A minibinder against an ArnR1-like winged helix domain

A lysine stood out on the surface of our target, ringed in the starting model by hydrogen bonds from the binder's backbone. The target was an ArnR1-like winged helix-turn-helix domain-containing protein from Candidatus Methanomassiliicoccus intestinalis, possibly just one domain of it. Every structure and binding effect here was computed, a plausible estimate that no experiment checked.

The target sequence: MELDKHQQAMIKHLFKNGRMKKSEVYTVVPTGGNRARKLDEMKSWGFVTYDLRKYENNTTFVELTEKGKMIAQRLIEIDQISEGKVPENQVL

The starting binder, 71 residues long: MSEEEKKFFAENFSDEELIRLAKMALQFIISQPGGRIDKPALQFANMLIDILVERLKERQKKKKGGKKENN

This is the structural model for those sequences.
């Protein structure tokens, strides 16, 4: 239904830094926070895609979809506005 | 979205109310299946955010144009 604070942290992290290893996405959520399940939910909602690289030690990379990028951008803008800040790089 | 709609929301809603409405529109998009994006809901959220940004920019212009204010 709604992205929780951990899922919002992961989507914002991906938006700011781009495609990254799944393990790097998890770094913004405390251990024991059901990080794998929460990220899988975002994949099922169409926010992220997984790219398994069998020839890179079975590393899974994560990337925002277009839907994920649009939502992450708007959530970041709302956070900045709530802090009294003009959103950066929104209109350059 | 029309400029008339934007003016209505800009004149009648507080920052807090606009933020709440924008989050509701984003939540509606989140509830859509798969990677589909409801364009009207996204456009509505963008309009509300645009109003909020314009208000913030006006506040910053007053700070810069008026005087140096510390603490």
């Amino acid at each position: 239904m709604e992205l929780d604070k951990h899922q919002q942290a992961m989507i914002k992290h991906l938006f700011k830094n781009g495609r990254m290893k799944k393990s790097e996405v998890y770094t913004v959520v405390p251990t024991g926070g059901n990080r794998a399940r929460k990220l899988d939910e975002m994949k099922s909602w169409g926010f992220v895609t997984y790219d398994l690289r069998k020839y890179e030690n079975n590393t899974t990379f994560v990337e925002l979809t277009e839907k994920g990028k649009m939502i992450a951008q708007r959530l970041i803008e709302i956070d900045q506005i709530s802090e009294g800040k003009v959103p950066e790089n929104q209109v350059l | 979205m029309s400029e008339e709609e934007k003016k209505f929301f800009a004149e009648n809603f507080s920052d807090e109310e606009l933020i709440r409405l924008a989050k509701m529109a984003l939540q509606f998009i989140i509830s859509q299946p798969g990677g589909r994006i409801d364009k009207p809901a996204l456009q509505f959220a963008n309009m509300l955010i645009d109003i909020l940004v314009e208000r913030l920019k006006e506040r910053q212009k007053k700070k810069k144009g008026g005087k140096k204010e510390n603490n």

That lysine was the target's Lys67, at the start of a helix that also presented Met70, Ile71, Arg74, Leu75, Ile78 and Ile81. The binder laid its second and third helices along this stretch, and the loop between them met Lys67. Each design made swaps in the running best, initially the starting binder, and was compared with it.

We begin with Val53→Ile + Gln60→Asn, which left predicted binding about the same. In the third helix, the larger isoleucine kept the target's Pro87 and added Ile81, while the shorter asparagine only grazed the target's Val86. Neither swap was kept.

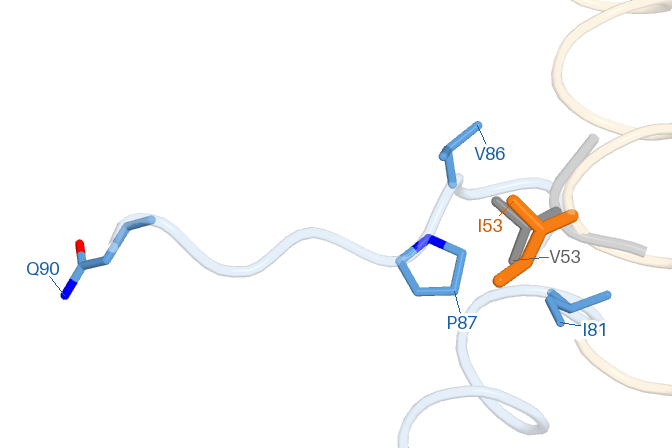
Val53→Ile near the target's Ile81, Val86 and Pro87, with the old side chain gray, the new one orange and target residues blue. These views use one predicted model apiece and draw its polar contacts as dashes; the text follows the consensus of the predictions, so the two can differ.

Leu56→Tyr was predicted to bind far more weakly. The leucine had nestled against the target's Ile81, Gly84 and Val86; with tyrosine, the binder could not be placed reliably. The long, polar-tipped ring probably did not fit there.

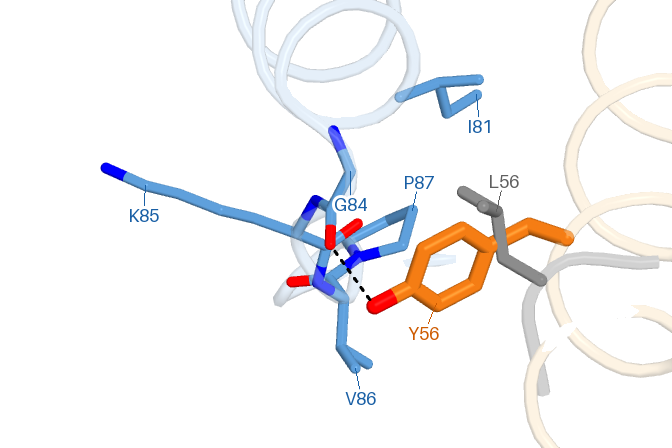
Leu56→Tyr with the target's Ile81, Gly84 and Val86.

Leu26→Phe + Arg36→Leu underperformed badly in silico, and again the binding position was uncertain. Leu26, in the second helix, had rested on the target's Arg74 and Leu75, whereas Arg36, in the loop, had only brushed Lys67. Crowding by the ring seemed plausible, but the swaps were not separated.

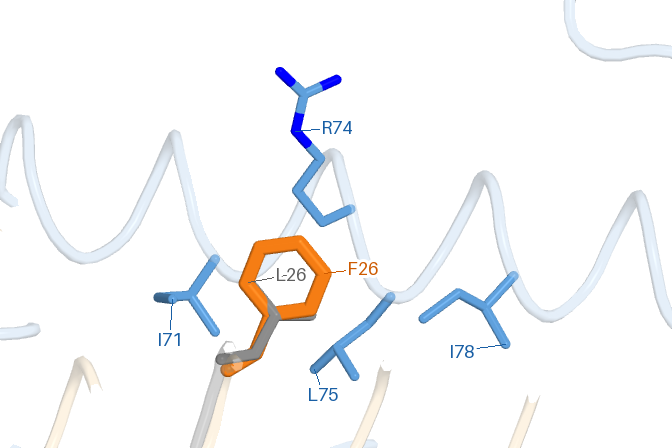
Leu26→Phe with the target's Ile71, Arg74, Leu75 and Ile78.

With Ile29→Met, the modelled interaction held roughly steady. Methionine still covered the target's Ile71, but backbone bonds to Lys67 from binder positions 29, 32 and 34 disappeared, as did Ile37's contact with the target's Met70. The binder's Gln27 gained a bond to the backbone of the target's Leu3, perhaps compensating. The running best stood.

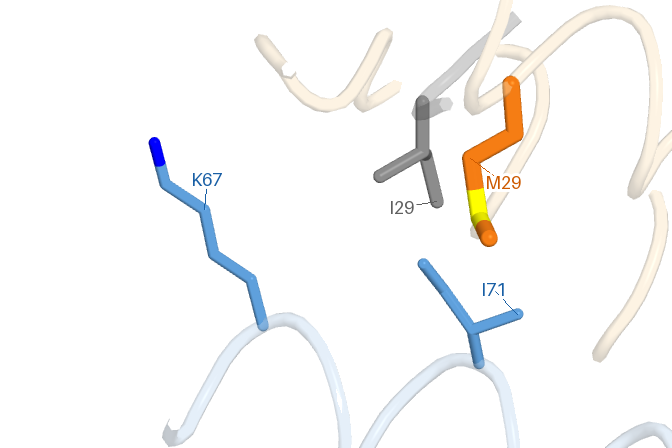
Ile29→Met with the target's Lys67 and Ile71.

Ser31→Asp was predicted to bind far more tightly. The serine, at the end of the second helix, had no lasting contact. Aspartate hydrogen-bonded to the backbone of the target's Met1, and the binder's Arg36 gained a backbone bond to Lys67. A carboxylate may suit the positively charged start of the target chain, at least as modelled. This became the running best, and Asp31 was carried forward.

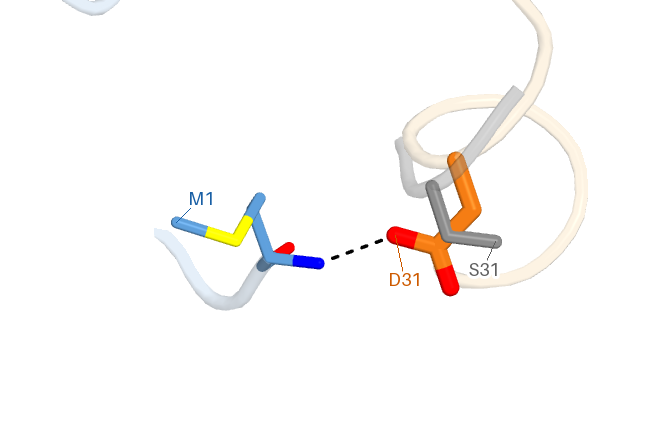
Ser31→Asp with the target's Met1.

Arg36→Glu was predicted to impair binding. Its backbone bond to the target's Lys67 survived, and the binder's Ile30 even reached the target's Trp45. The contacts did not explain the cost of reversing this charge.

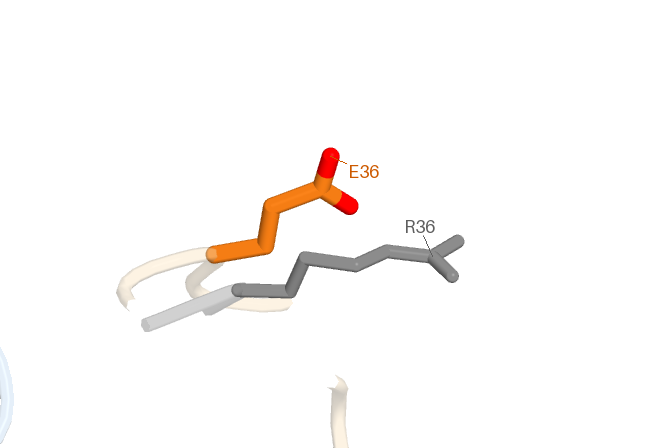
Arg36→Glu, with no target residue near enough to draw.

Lys64→Pro made no real difference in silico and was dropped. Neither residue engaged the target from this spot late in the third helix, although the binder's Ile19 picked up the target's Ile78.

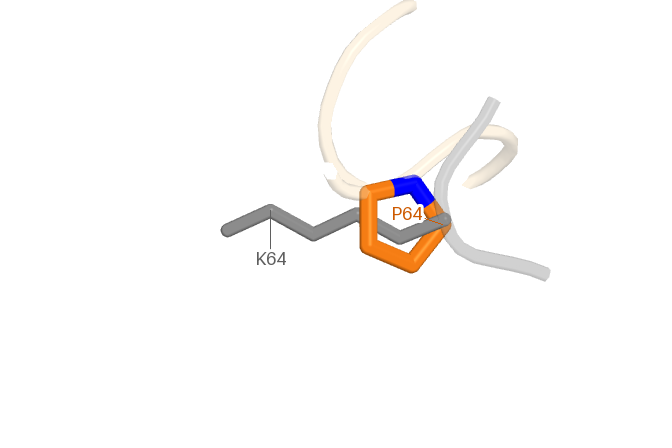
Lys64→Pro, with no target residue close enough to show.

For Ile29→Val + Asp31→Glu, the modelled interaction got much weaker. Both positions kept their contacts, but the binder's Leu26 lost the target's Ile71 and Leu75, and its Leu42 lost Arg74, which Asn46 now leaned against. These conservative-looking swaps may have shifted the helices, though neither could be blamed alone.

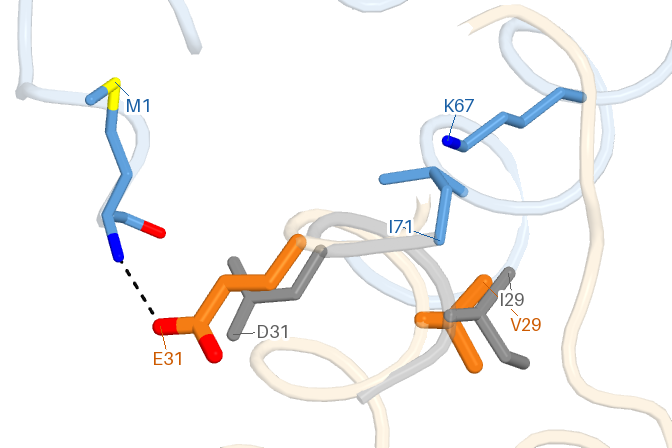
Ile29→Val + Asp31→Glu with the target's Met1, Lys67 and Ile71.

Val53→Tyr underperformed in silico. Tyrosine retained the target's Ile81 and Pro87 and extended to Glu77 and Gln90, so touching more was not enough. Since isoleucine had appeared tolerable, this position probably preferred a compact aliphatic side chain.

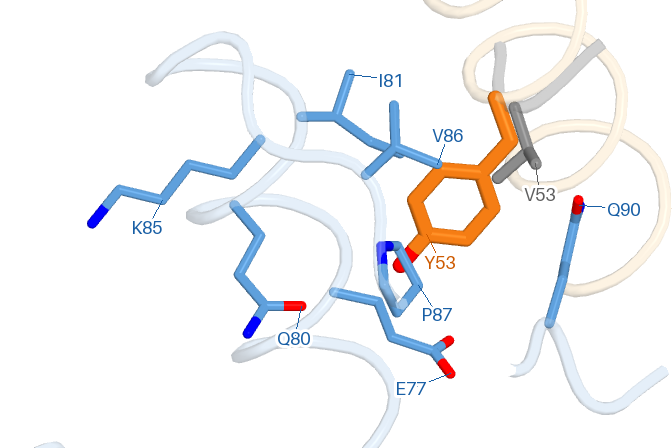
Val53→Tyr with the target's Glu77, Ile81, Pro87 and Gln90.

After Asp50→Gln, predicted binding was essentially unchanged. The aspartate, in the third helix, had no stable partner, and glutamine merely skimmed the target's Leu92. The swap was not retained.

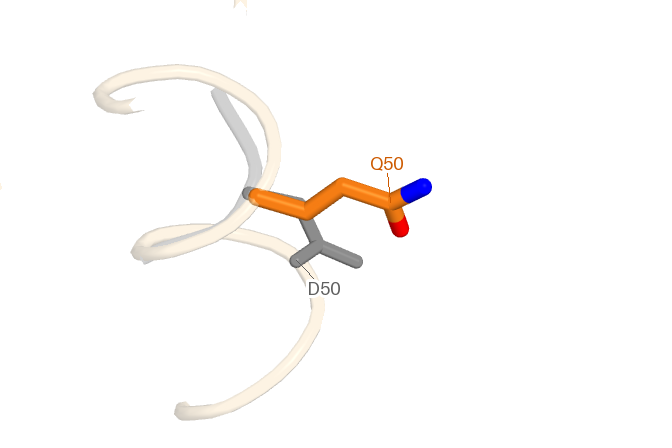
Asp50→Gln, with no target residue in drawing range.

Gly34→Ala + Gln60→Lys was predicted to bind more weakly. Position 34 lost its backbone bond to the target's Lys67, although the binder's Pro33 gained one. Lys60 preserved the glutamine's bond to the backbone of the target's Gly84 and added contact with Val86. The loop may have needed glycine's flexibility, but that swap was not isolated.

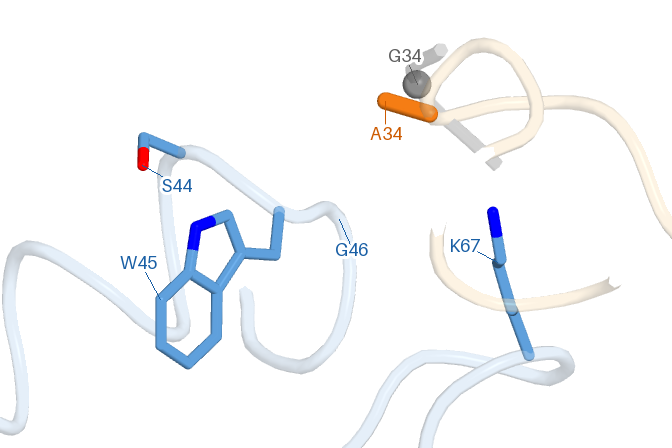
Gly34→Ala with the target's Trp45, Gly46 and Lys67.

Glu16→Lys neither helped nor hurt appreciably in silico, and was set aside. This position early in the second helix stayed clear of the target with either charge.

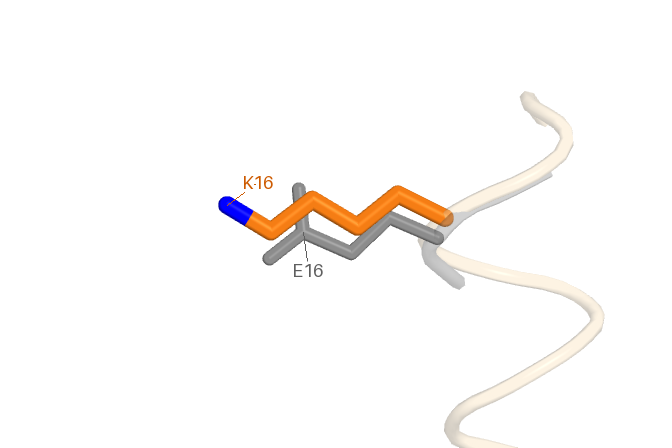
Glu16→Lys, with no target residue nearby to draw.

Leu42→Gly + Lys57→Phe was predicted to impair binding severely. Both sat in the third helix. Glycine gave up the leucine's contacts with the target's Met70 and Arg74, while phenylalanine lay against Val86 as lysine had. On the target's Met70, the binder's Ile29 replaced Ile37. Glycine can leave a cavity and loosen a helix, but the phenylalanine might also have contributed.

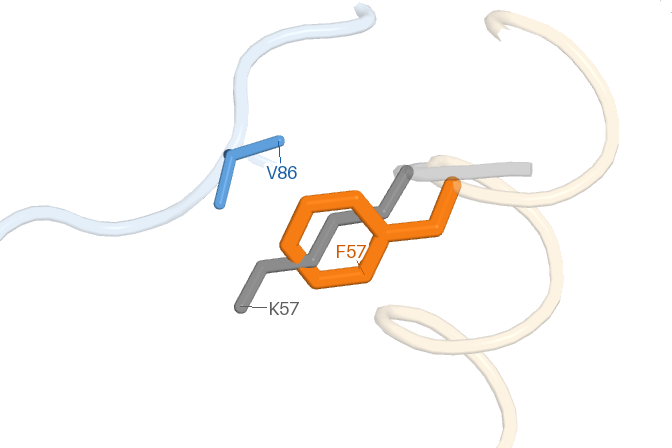
Lys57→Phe with the target's Val86.

Ala22→Met + Lys57→Phe underperformed by a wide margin in silico. Methionine, in the second helix, pressed on the target's Ile78, which alanine had hardly reached, and Phe57 still met Val86. However, the binder's Leu26, Leu42 and Ile49 lost the target's Leu75, Arg74 and Ile78, respectively. Methionine may have wedged the surfaces apart, though Phe57, shared with the previous design, remained a suspect.

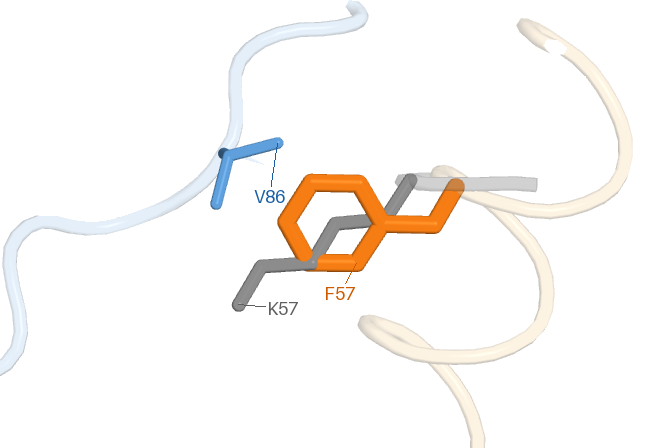
Lys57→Phe beside the target's Val86.

The swaps Gly34→Phe + Leu56→Pro made the modelled interaction far weaker. Phenylalanine lost the backbone bond to the target's Lys67 and only brushed Ser44, Trp45 and Gly46. Proline surrendered the leucine's hold on the target's Gly84, Lys85 and Val86, and probably distorted the third helix. Either could have been responsible.

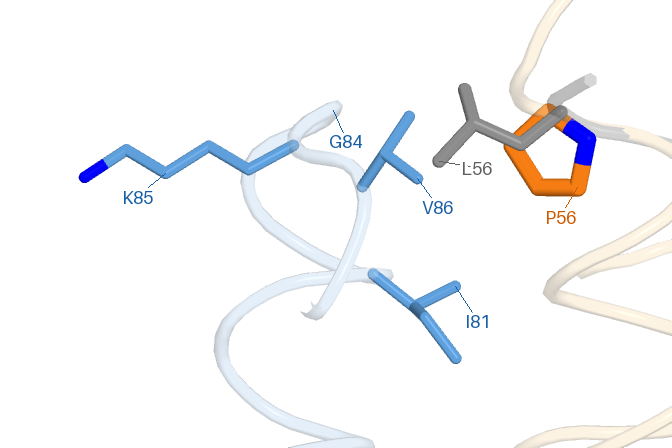
Leu56→Pro with the target's Ile81, Gly84, Lys85 and Val86.

Ile30→Thr + Leu42→Phe was predicted to bind much more weakly. The isoleucine, in the second helix, had tucked among the target's Met1, Phe47 and Ile71; the smaller, polar threonine held none of them. Gln27's bond to the target's Met1 went too, along with the Lys67 bonds from the binder's Gln32 and Gly34. Phe42 kept the leucine's partners, so suspicion fell on threonine, without proof.

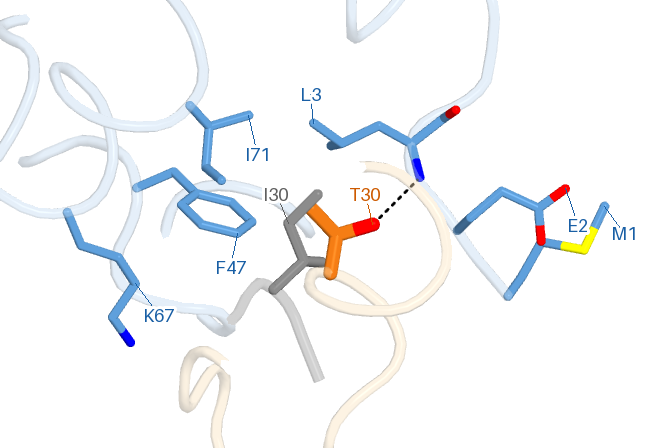
Ile30→Thr with the target's Met1, Phe47 and Ile71.

Lys23→Arg + Ala45→Leu outperformed the running best in silico. In the second helix, arginine kept the lysine's contact with the target's Ile78, and its broad charged tip added a salt bridge to Asp79 and a hydrogen bond to Ser82. In the third, leucine reached the target's Arg74, which alanine had not, as the binder's Leu42 and Ile49 let go of it. The binder's Ile19 and Ala22 also settled against the target's Ile81 and Ile78, and Ile29 moved from Ile71 to Met70. Both swaps were kept, with the credit undivided.

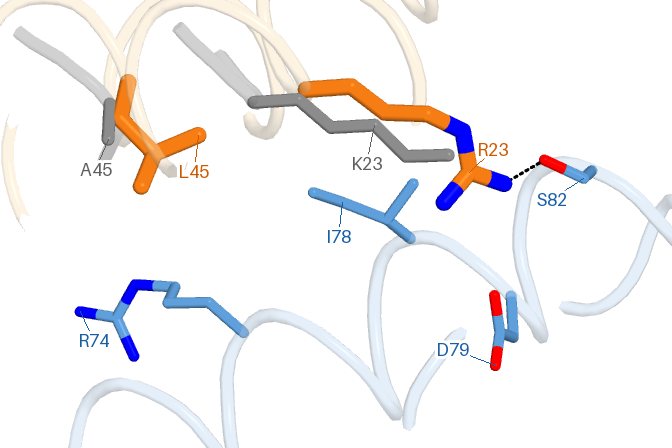
Lys23→Arg + Ala45→Leu with the target's Arg74, Ile78, Asp79 and Ser82.

That design, carrying Lys23→Arg + Ser31→Asp + Ala45→Leu, was the best overall. It was predicted to bind far more tightly than the start, through a confidently modelled interface.

Its sequence: MSEEEKKFFAENFSDEELIRLARMALQFIIDQPGGRIDKPALQFLNMLIDILVERLKERQKKKKGGKKENN

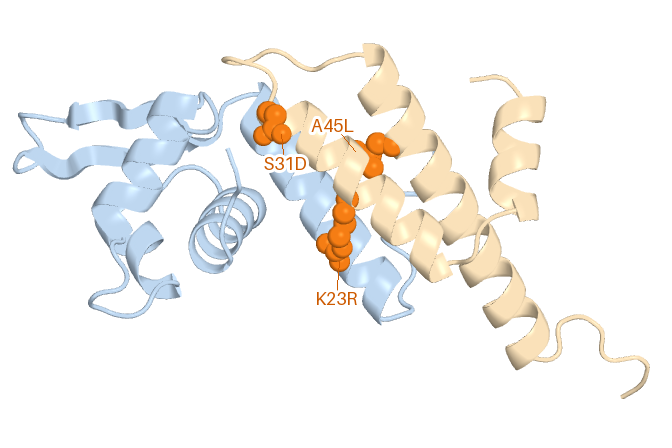
The final complex, with the target pale blue, the binder pale orange and side chains that differ from the start as orange spheres.

So what did this target want? The predictions favored an aliphatic core: the binder's Leu26 against the target's Met70, Ile71, Arg74 and Leu75, Ile30 against Met1, Phe47 and Ile71, and Val53 and Leu56 against the patch from Ile81 to Pro87. The binder's Leu42 and Leu45 covered the target's Met70 and Arg74, and its Asn46 hydrogen-bonded to that arginine.

At the edges, they favored aspartate at binder position 31 facing the target's Met1, the clearest single gain, and arginine at 23 facing Asp79 and Ser82, tried only together with Leu45. They also favored a loop that offered its backbone to the target's Lys67, probably best with Gly34 intact.

The predictions argued against tyrosine at binder positions 53 and 56 and glutamate at 36. From paired swaps only, they also cautioned against extra bulk at 22 and 26, shrinking 30 or 42, phenylalanine at 57 and proline at 56. The swaps tried at 16, 50 and 64, outside the interface, hardly mattered.